A methionine on a loop of the target, with a proline on one side and a histidine on the other, sat at the heart of this binding site. The target was a lipid/polyisoprenoid-binding YceI-like domain-containing protein from Flavobacteriales, and the binder was a nanobody of 122 residues. All structures and effects on binding described here came from prediction, and none from experiment.

Target sequence: MPHLICRKQVQKQLNIKKMKNSFKSLLVMFAVAMFGFVNAQNITGKSTKVSVDGTSPMHDWTMTASAANFSGKVNGNTITNVKFSMPVKNLKSTKGKMMDNKAYDALNADKNPNISFSAATLNMGKSNLAGKLTIAGVTKDISFPVTVTKNGASYHIIGSENIKLSDFGLARPGFMGVKTGDAMKVTVHITAN

Starting nanobody: QVQLQESGGGLVQAGDSLRLSCTTSGSSFSKYVFGWFRQAPGEEREFGASINSRGRIFYADSVKGRFTISRDNAKNTVYLQMNSLKAEDTAVYYCAARYRNSRGYYTMLDYWGQGTQVTVSS

Folding the sequences together gives this model.
């Protein structure tokens, strides 16, 4: 009889300790569930700006686009399933339609009408974004610095990458042998929600 | 507005050197990008070399290592030193200028000299 009573008291204290640990575990599990499940949401680009800056022997130049598609899924401190697509013919210069058409021809826009990028994961804050960039049907792995900030319900994504036309097998367009430089700086500014 | 005048052309033999000059008139020489272009008989005018307002230089592959462009802002003059001349360098050589806007503006007006003949006999 004494051993049975002693086991019941030890079991009662173990059960109370299990309940305290279970309650702490339930609170931790609830907090983890609240962060893990509640934070998953789809976002799309509401404002997209692309700037391409390049050089030539006679002048520097810029092309811009303000219409592109962006999507991703926010999951805690990451954005997953990152997709970006932009029609080549959305790129415009300050030099008029002749420069624009030369850029479209160099990018083979009739056959390959879109520039696209995909990545599995984009982290909040400052990070390197690793993904696949496709230009004129050629896909390359790239990694470049990005900054993601949240402002209210919106996410702001700013990234900049230097590219080379030669890395995508592209000729440098030009006139009278004045050809664009091979290297270009691409800057992207996306607002998504 | 700027006016450009080339000088220093002539007849030389293959392997010789020549120095072309492009003297400008008008204001703001230091704010122009200058280029040397050439046109062989029956060909389109093509780029040879350029020097921008900060002194950055570009060359066509056909002249790289043989030609040197320079500018003297005090004399309002652009030079093309041409070494190791070949028969295929025979052309009229043109000086050209483009005003460089500091912000997003490009003039659509390019200024050209009348050209100087360079003839390289083989």
């Amino acid at each position: 009889m004494p051993h049975l009573i002693c086991r019941k008291q030890v079991q009662k204290q173990l059960n109370i300790k299990k309940m305290k640990n279970s309650f702490k575990s339930l609170l931790v599990m609830f907090a983890v569930a609240m962060f893990g499940f509640v934070n998953a949401q789809n976002i799309t680009g509401k404002s997209t700006k692309v700037s391409v800056d390049g050089t030539s022997p006679m002048h520097d130049w810029t092309m811009t686009a303000s219409a592109a598609n962006f999507s991703g899924k926010v999951n805690g401190n990451t954005i997953t399933n990152v997709k970006f697509s932009m029609p080549v013919k959305n790129l415009k210069s300050t030099k008029g339609k002749m420069m624009d058409n030369k850029a479209y021809d160099a990018l083979n826009a009739d056959k390959n009408p879109n520039i696209s990028f995909s990545a599995a994961t984009l982290n909040m804050g400052k990070s390197n974004l690793a993904g696949k960039l496709t230009i004129a049907g050629v896909t390359k792995d790239i990694s470049f610095p990005v900054t993601v900030t949240k402002n209210g319900a919106s996410y702001h994504i700013i990234g900049s990458e230097n590219i080379k036309l030669s890395d995508f097998g592209l000729a440098r367009p030009g006139f009278m042998g004045v050809k664009t430089g091979d290297a270009m700086k691409v800057t992207v500014h996306i607002t998504a929600n | 507005q700027v006016q450009l005048q080339e000088s220093g052309g002539g007849l030389v033999q293959a392997g010789d050197s020549l120095r072309l000059s492009c003297t400008t008139s008008g204001s703001s020489f230091s704010k122009y990008v200058f280029g040397w272009f050439r046109q062989a008989p029956g060909e389109e005018r093509e780029f040879g070399a350029s020097i921008n307002s900060r002194g950055r230089i570009f060359y066509a592959d056909s002249v790289k290592g043989r030609f040197t462009i320079s500018r003297d802002n005090a004399k309002n003059t652009v030079y093309l030193q041409m070494n190791s001349l070949k028969a295929e360098d025979t052309a009229v050589y043109y000086c050209a200028a483009r005003y460089r806007n500091s912000r997003g503006y490009y003039t659509m007006l390019d200024y050209w000299g009348q050209g100087t003949q360079v003839t390289v006999s083989s």

Residues are numbered sequentially along each chain, not by an antibody scheme. That methionine, the target's Met58, initially lay against the binder's Val33 in CDR1 and Arg98 in CDR3. From CDR2, Ser50 and Phe58 met target Pro57, and Arg56 formed a salt bridge with target Asp60. The binder's framework residues Phe37, Arg45, Phe47 and Trp112 gathered around a second target loop, from Met176 to Val178.

Every substitution was made in the binder, and each mutant was built on and compared with the incumbent, the best design up to that point.

## Mutant 1: S50T

S50T scored below the starting design. Ser50 had hydrogen-bonded to the backbone of target Pro57, whereas the threonine version could not be placed on the target with confidence. Threonine keeps the hydroxyl but adds a methyl group, so the position may have had little room to spare.

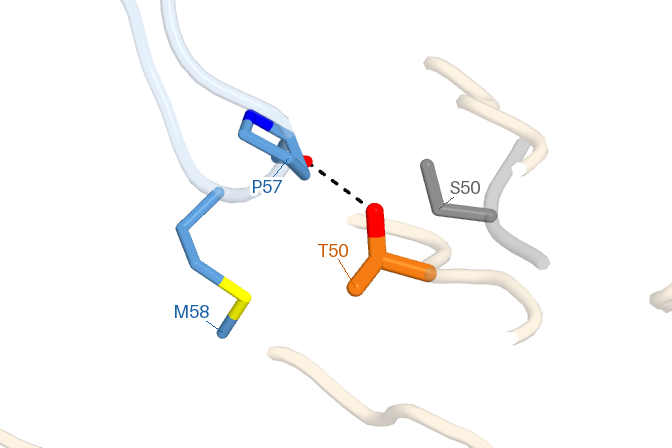
S50T beside target Pro57 and Met58, with the old side chain gray, the new one orange and target residues blue. Dashes in these pictures mark polar contacts in a single prediction; the text goes by what most predictions agree on, which may be fewer bonds.

## Mutant 2: T107F+L109I

T107F+L109I was predicted to bind far more tightly and became the incumbent. Neither original CDR3 residue had held a steady contact. Now Phe107 lay against target Met98, Phe175 and Val178, and Ile109 reached target Met58. The pose shifted, adding a backbone hydrogen bond from binder Arg100 to target His59 and bringing binder Tyr105 onto target Lys95 and Met99. Covering more hydrophobic surface probably helped, though the credit could not be divided between the substitutions.

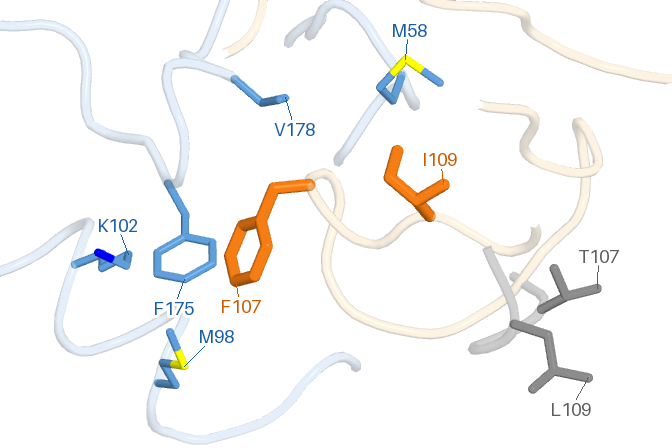
T107F+L109I with target Met58, Met98, Phe175 and Val178, the old binder overlaid on the new pose.

## Mutant 3: R103W

R103W ranked about level with the incumbent and was not kept. Arginine and tryptophan alike only grazed target Lys95, suggesting that this CDR3 position was too peripheral for charge or aromatic bulk to matter much.

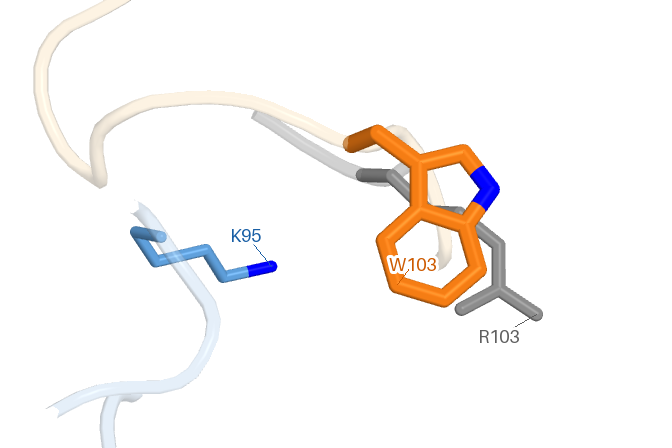
R103W near target Lys95.

## Mutant 4: V33T+S102D

With V33T+S102D, predicted affinity was higher, and both substitutions were carried forward. Thr33 rested on target Met58 as valine had, with a similar shape but a polar hydroxyl. In CDR3, Ser102's backbone hydrogen bond to target His59 gave way to packing by Asp102. A negative charge may have suited the neighborhood of target Lys95, but the contacts did not show which change mattered.

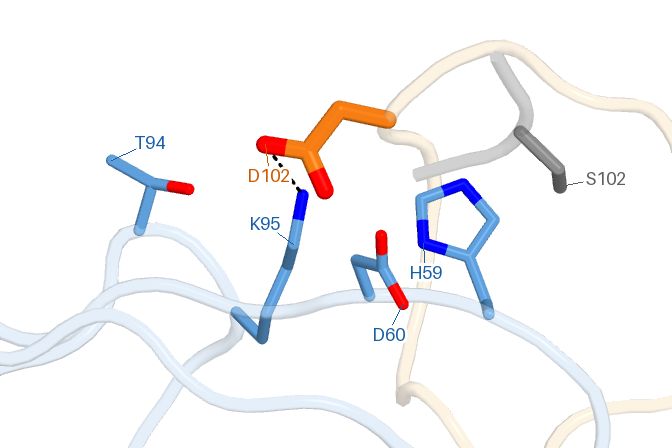
S102D with target His59, Asp60, Thr94 and Lys95, the old binder overlaid on the new pose.

## Mutant 5: F107Y

F107Y was expected to be a weaker binder. The ring still met target Met98, Phe175 and Val178 but no longer Lys102, and a new hydrogen bond from binder Arg103 to target Thr62 did not compensate. The added hydroxyl was probably a poor match for this largely nonpolar patch.

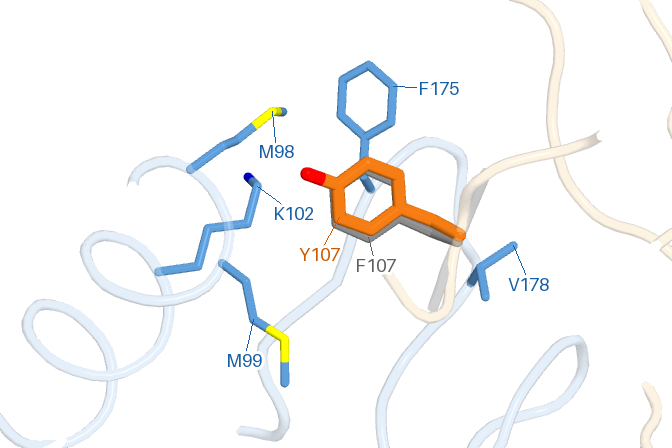
F107Y among target Met98, Met99, Lys102, Phe175 and Val178.

## Mutant 6: F58V+R98L

F58V+R98L ranked far lower than the incumbent. The smaller Val58 kept target Pro57 but lost Ser56, while Leu98 touched target Met58 and His59 just as arginine had. Elsewhere, binder Tyr106 lost its hydrogen bond to the backbone of target Pro173. Binder Arg103 gained a salt bridge with target Asp53, evidently too little to offset the damage, which could have come from either substitution.

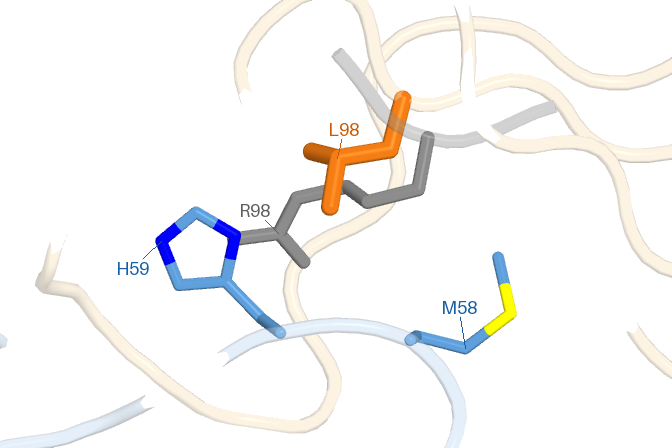
R98L next to target Met58 and His59.

## Mutant 7: R100P

R100P scored above the incumbent and replaced it. Arg100 had made a backbone hydrogen bond to target His59, which Pro100 only brushed. Binder Tyr106 gained target Gly174 but lost Val178, and binder Phe37 lost target Met176. These exchanges did not explain the gain. Proline restricts the backbone, so it may have steadied CDR3 in a useful shape.

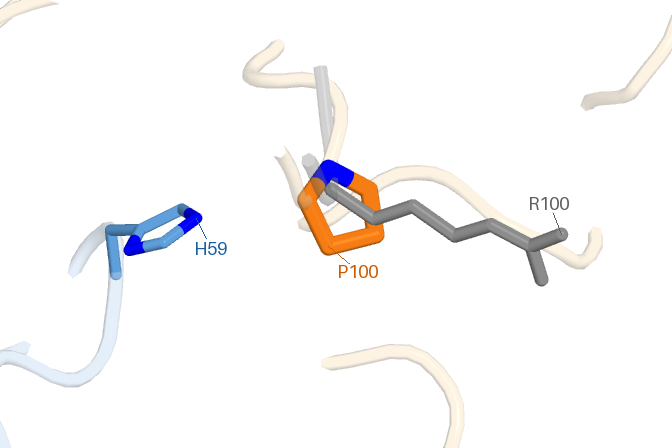
R100P beside target His59.

## Mutant 8: Y105P

Y105P was predicted to bind much more tightly and took over as incumbent. Pro105 kept the tyrosine's contacts with target Lys95 and Met99 while giving up Met98. Its binder neighbors gained: Tyr106 recovered target Val178, and Phe107 reached target Met99, though it left Lys102. Framework Glu46 also hydrogen-bonded to the backbone of target Gly177. The proline plausibly worked by shaping the loop that presented the two aromatic rings.

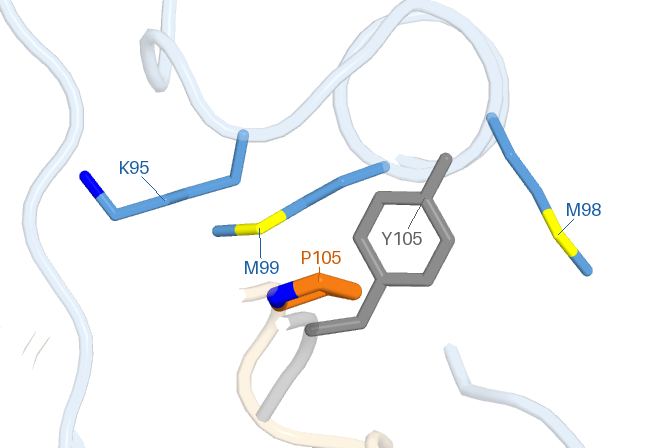
Y105P with target Lys95, Met98 and Met99.

## Mutant 9: S50F+R98D

Predicted affinity was far lower for S50F+R98D. No reliable pose emerged to replace the one in which Ser50 bonded to target Pro57 and Arg98 lay on target Met58 and His59. Crowding at position 50 would agree with the S50T result, but shortening binder residue 98 and reversing its charge could also have been responsible.

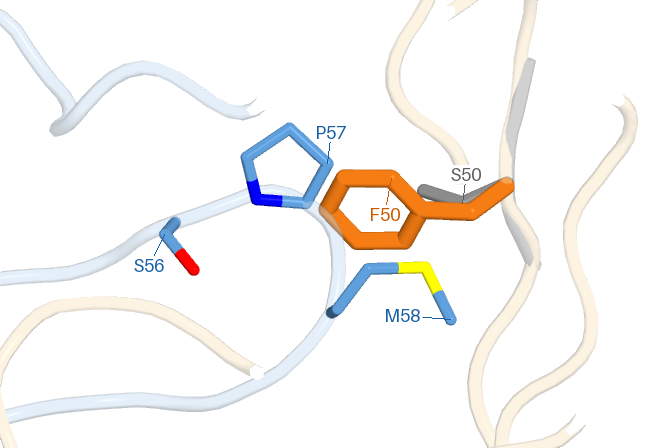
S50F near target Ser56, Pro57 and Met58, the mutant overlaid on the earlier design's pose.

## Mutant 10: R56Y

R56Y ranked lower than the incumbent. Arg56's salt bridge with target Asp60 disappeared, and tyrosine found no stable partner in its place. Binder Phe58 also slipped off target Ser56. The acidic side chain apparently called for a positive charge, which an aromatic ring could not supply.

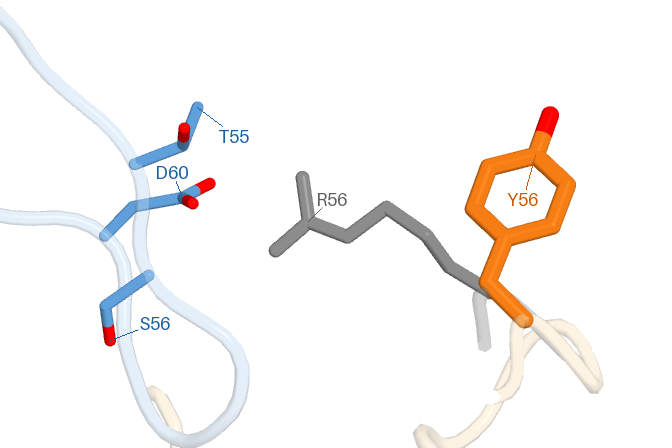
R56Y with target Thr55, Ser56 and Asp60.

## Mutant 11: T33I+Y106E

T33I+Y106E scored far below the incumbent. Ile33 still touched target Met58, so the visible change was at position 106. Tyr106 had bridged the site, contacting target Ser56, His59, Trp61, Met99, Gly174, Val178 and Thr180 and hydrogen-bonding to the backbone of Pro173. Glutamate reached only target Lys95 and Met99. Losing the ring was a likely cause, although the isoleucine may have contributed.

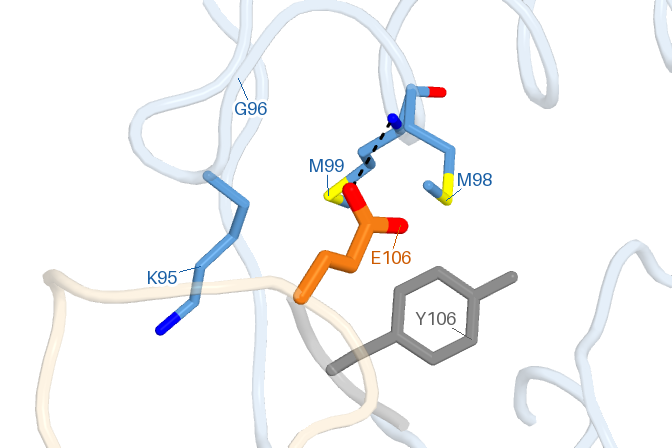
Y106E with target Lys95, Gly96, Met98 and Met99, the old binder overlaid on the new pose.

## Mutant 12: Y106L

Y106L was expected to be a much weaker binder. Leucine kept target His59, Trp61 and Met99 and added Lys95, but lost every contact tyrosine had made from Pro173 to Thr180, including the hydrogen bond. Binder Pro105 also came away from the target. Hydrophobicity alone seemed insufficient where a long, hydroxyl-tipped ring had joined separate target loops.

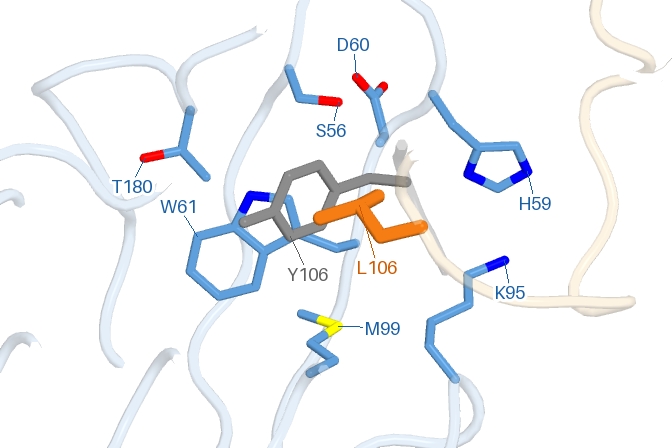
Y106L among target Ser56, His59, Trp61, Lys95, Met99 and Thr180.

## Mutant 13: Y106F+F107P

Y106F+F107P was predicted to bind far more weakly. In a shifted pose, Phe106 touched target Pro173 without the hydrogen bond and no longer reached Ser56, His59 or Trp61. Pro107 kept target Phe175 and Val178 but traded Met98 and Met99 for Met58. With both anchors altered together, the cost of the missing hydroxyl could not be isolated.

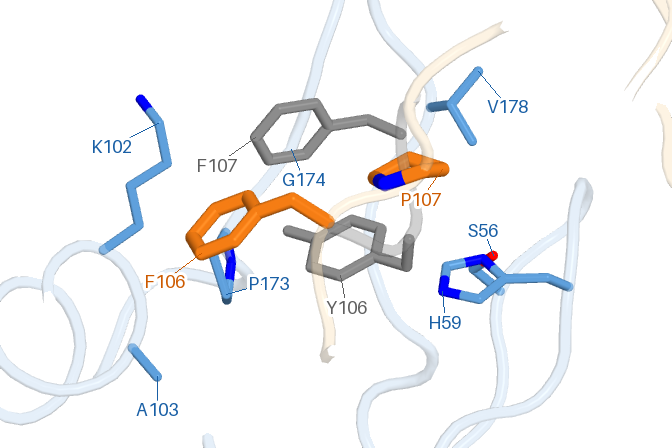
Y106F+F107P with target Ser56, His59, Lys102, Pro173, Gly174 and Val178, the old binder overlaid on the new pose.

## Mutant 14: R56Y+G104W

For R56Y+G104W, predicted affinity was much lower. Tyr56 again forfeited the salt bridge with target Asp60. Gly104 had only skimmed target Lys95, whereas tryptophan pressed against target Trp61, Ser93 and Met99, and binder Pro105 and Phe37 each lost a contact. The drop exceeded that of R56Y alone, suggesting that the added bulk, or the loss of glycine's backbone freedom, outweighed the new packing.

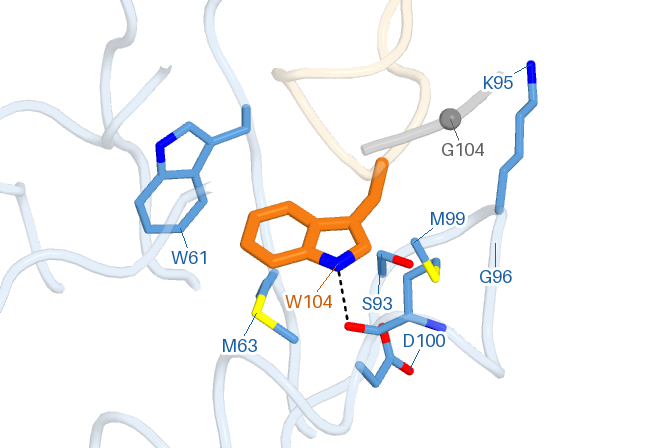
G104W with target Trp61, Ser93, Lys95 and Met99, the old binder overlaid on the new pose.

## Mutant 15: T33V

T33V, a return to the starting residue, ranked far lower. Both side chains lay on target Met58, yet with valine the binder's Glu46 lost its hydrogen bond and Pro105 left target Lys95 and Met99. The threonine hydroxyl therefore mattered in this background, although the local contacts did not reveal why.

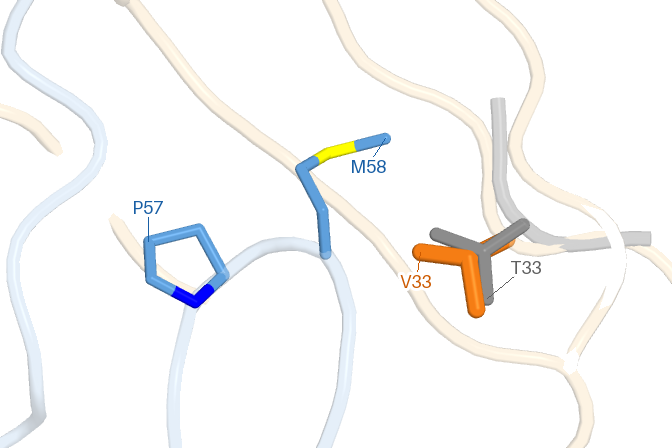
T33V beside target Pro57 and Met58.

## Mutant 16: P100A+F107Y

P100A+F107Y scored below the incumbent. Alanine, like proline, made only glancing contact with target His59. Tyr107 gained a hydrogen bond to the backbone of target Met99 but lost Val178, and binder Asn101 lost its backbone bond to target His59. The result echoed F107Y alone, leaving the alanine's share uncertain.

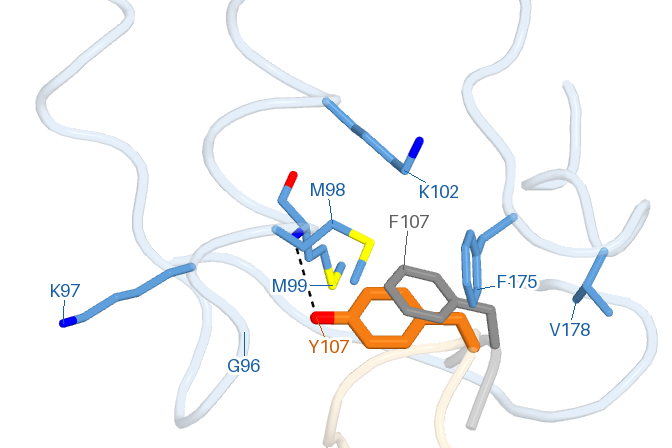
F107Y with target Met98, Met99, Lys102, Phe175 and Val178.

## Mutant 17: G104Y+F107L

G104Y+F107L was expected to be a far weaker binder. The pose moved, and neither new side chain held a lasting contact, so Phe107's packing against target Met98, Met99, Phe175 and Val178 was gone. Leucine may have been too small for that patch, or tyrosine may have distorted the loop at the former glycine.

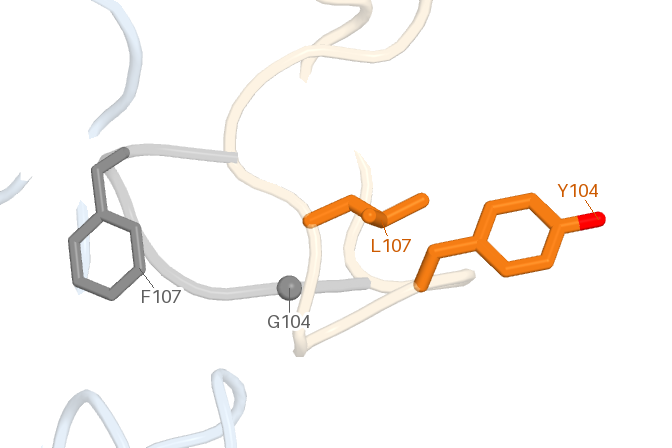
G104Y+F107L, the old binder overlaid on the new pose, with no target residue close enough to be drawn.

## Mutant 18: R98N

R98N was predicted to bind much more weakly. Asparagine stayed on target Met58 and gained a hydrogen bond to its backbone, but lost His59. The pose shifted, breaking the hydrogen bonds of binder Glu46 and Asn101. Since the mutants carrying leucine or aspartate here had also fared badly, arginine's length or charge may have helped hold the interface in register.

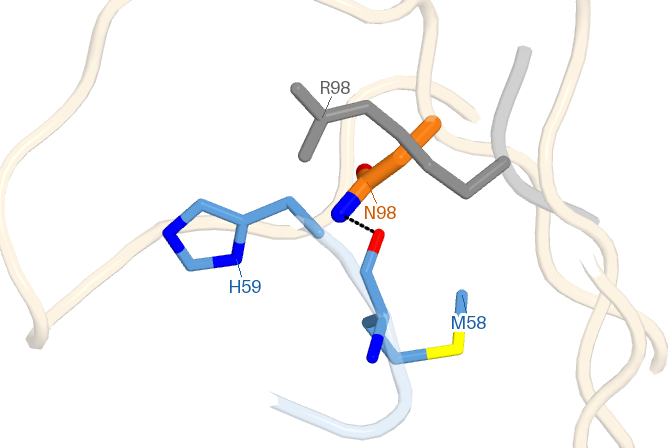
R98N against target Met58 and His59.

## What the target favored

The best design was mutant 8, which carried V33T+R100P+S102D+Y105P+T107F+L109I. It ranked far higher than the start, and its interface was predicted with confidence.

Final nanobody: QVQLQESGGGLVQAGDSLRLSCTTSGSSFSKYTFGWFRQAPGEEREFGASINSRGRIFYADSVKGRFTISRDNAKNTVYLQMNSLKAEDTAVYYCAARYPNDRGPYFMIDYWGQGTQVTVSS

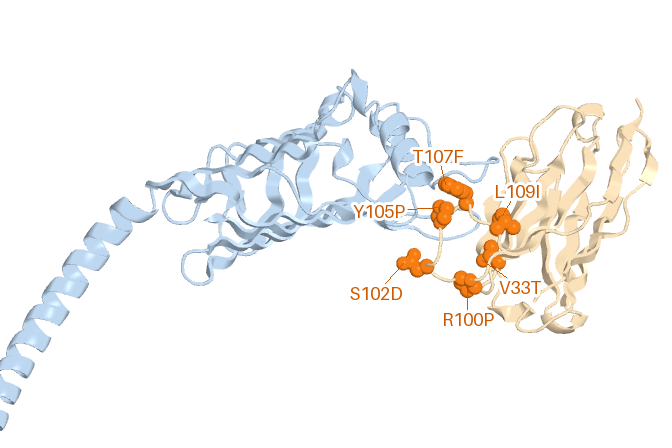
The final complex, with the target pale blue, the binder pale orange and side chains that differ from the start as orange spheres.

The predictions favored two neighboring aromatic residues in CDR3. Tyr106 linked the target's His59 and Trp61 region to the loop containing Pro173, and Phe107 covered the nonpolar patch of target Met98, Met99, Phe175 and Val178. Prolines at binder positions 100 and 105 each improved the ranking, probably by controlling loop shape.

Around target Pro57 and Met58, the preferred binder residues were a small serine at 50, threonine at 33 and a long arginine at 98, with Ile109 and Phe58 adding packing. Binder Arg56 paired with target Asp60, and binder Asp102 ultimately paired with target Lys95, though that bridge was never tested alone. The framework's Phe37, Glu46, Phe47 and Trp112 held the target's Met176 loop and were never varied.

The predictions argued against replacing Tyr106 or Phe107, even with close relatives, and against enlarging Ser50, shortening Arg98, removing the charge of Arg56 or making position 33 purely hydrophobic. Bulky residues in place of Gly104 were also disfavored, though only tried in pairs. A new contact was seldom worth having if it disturbed the seating of CDR3.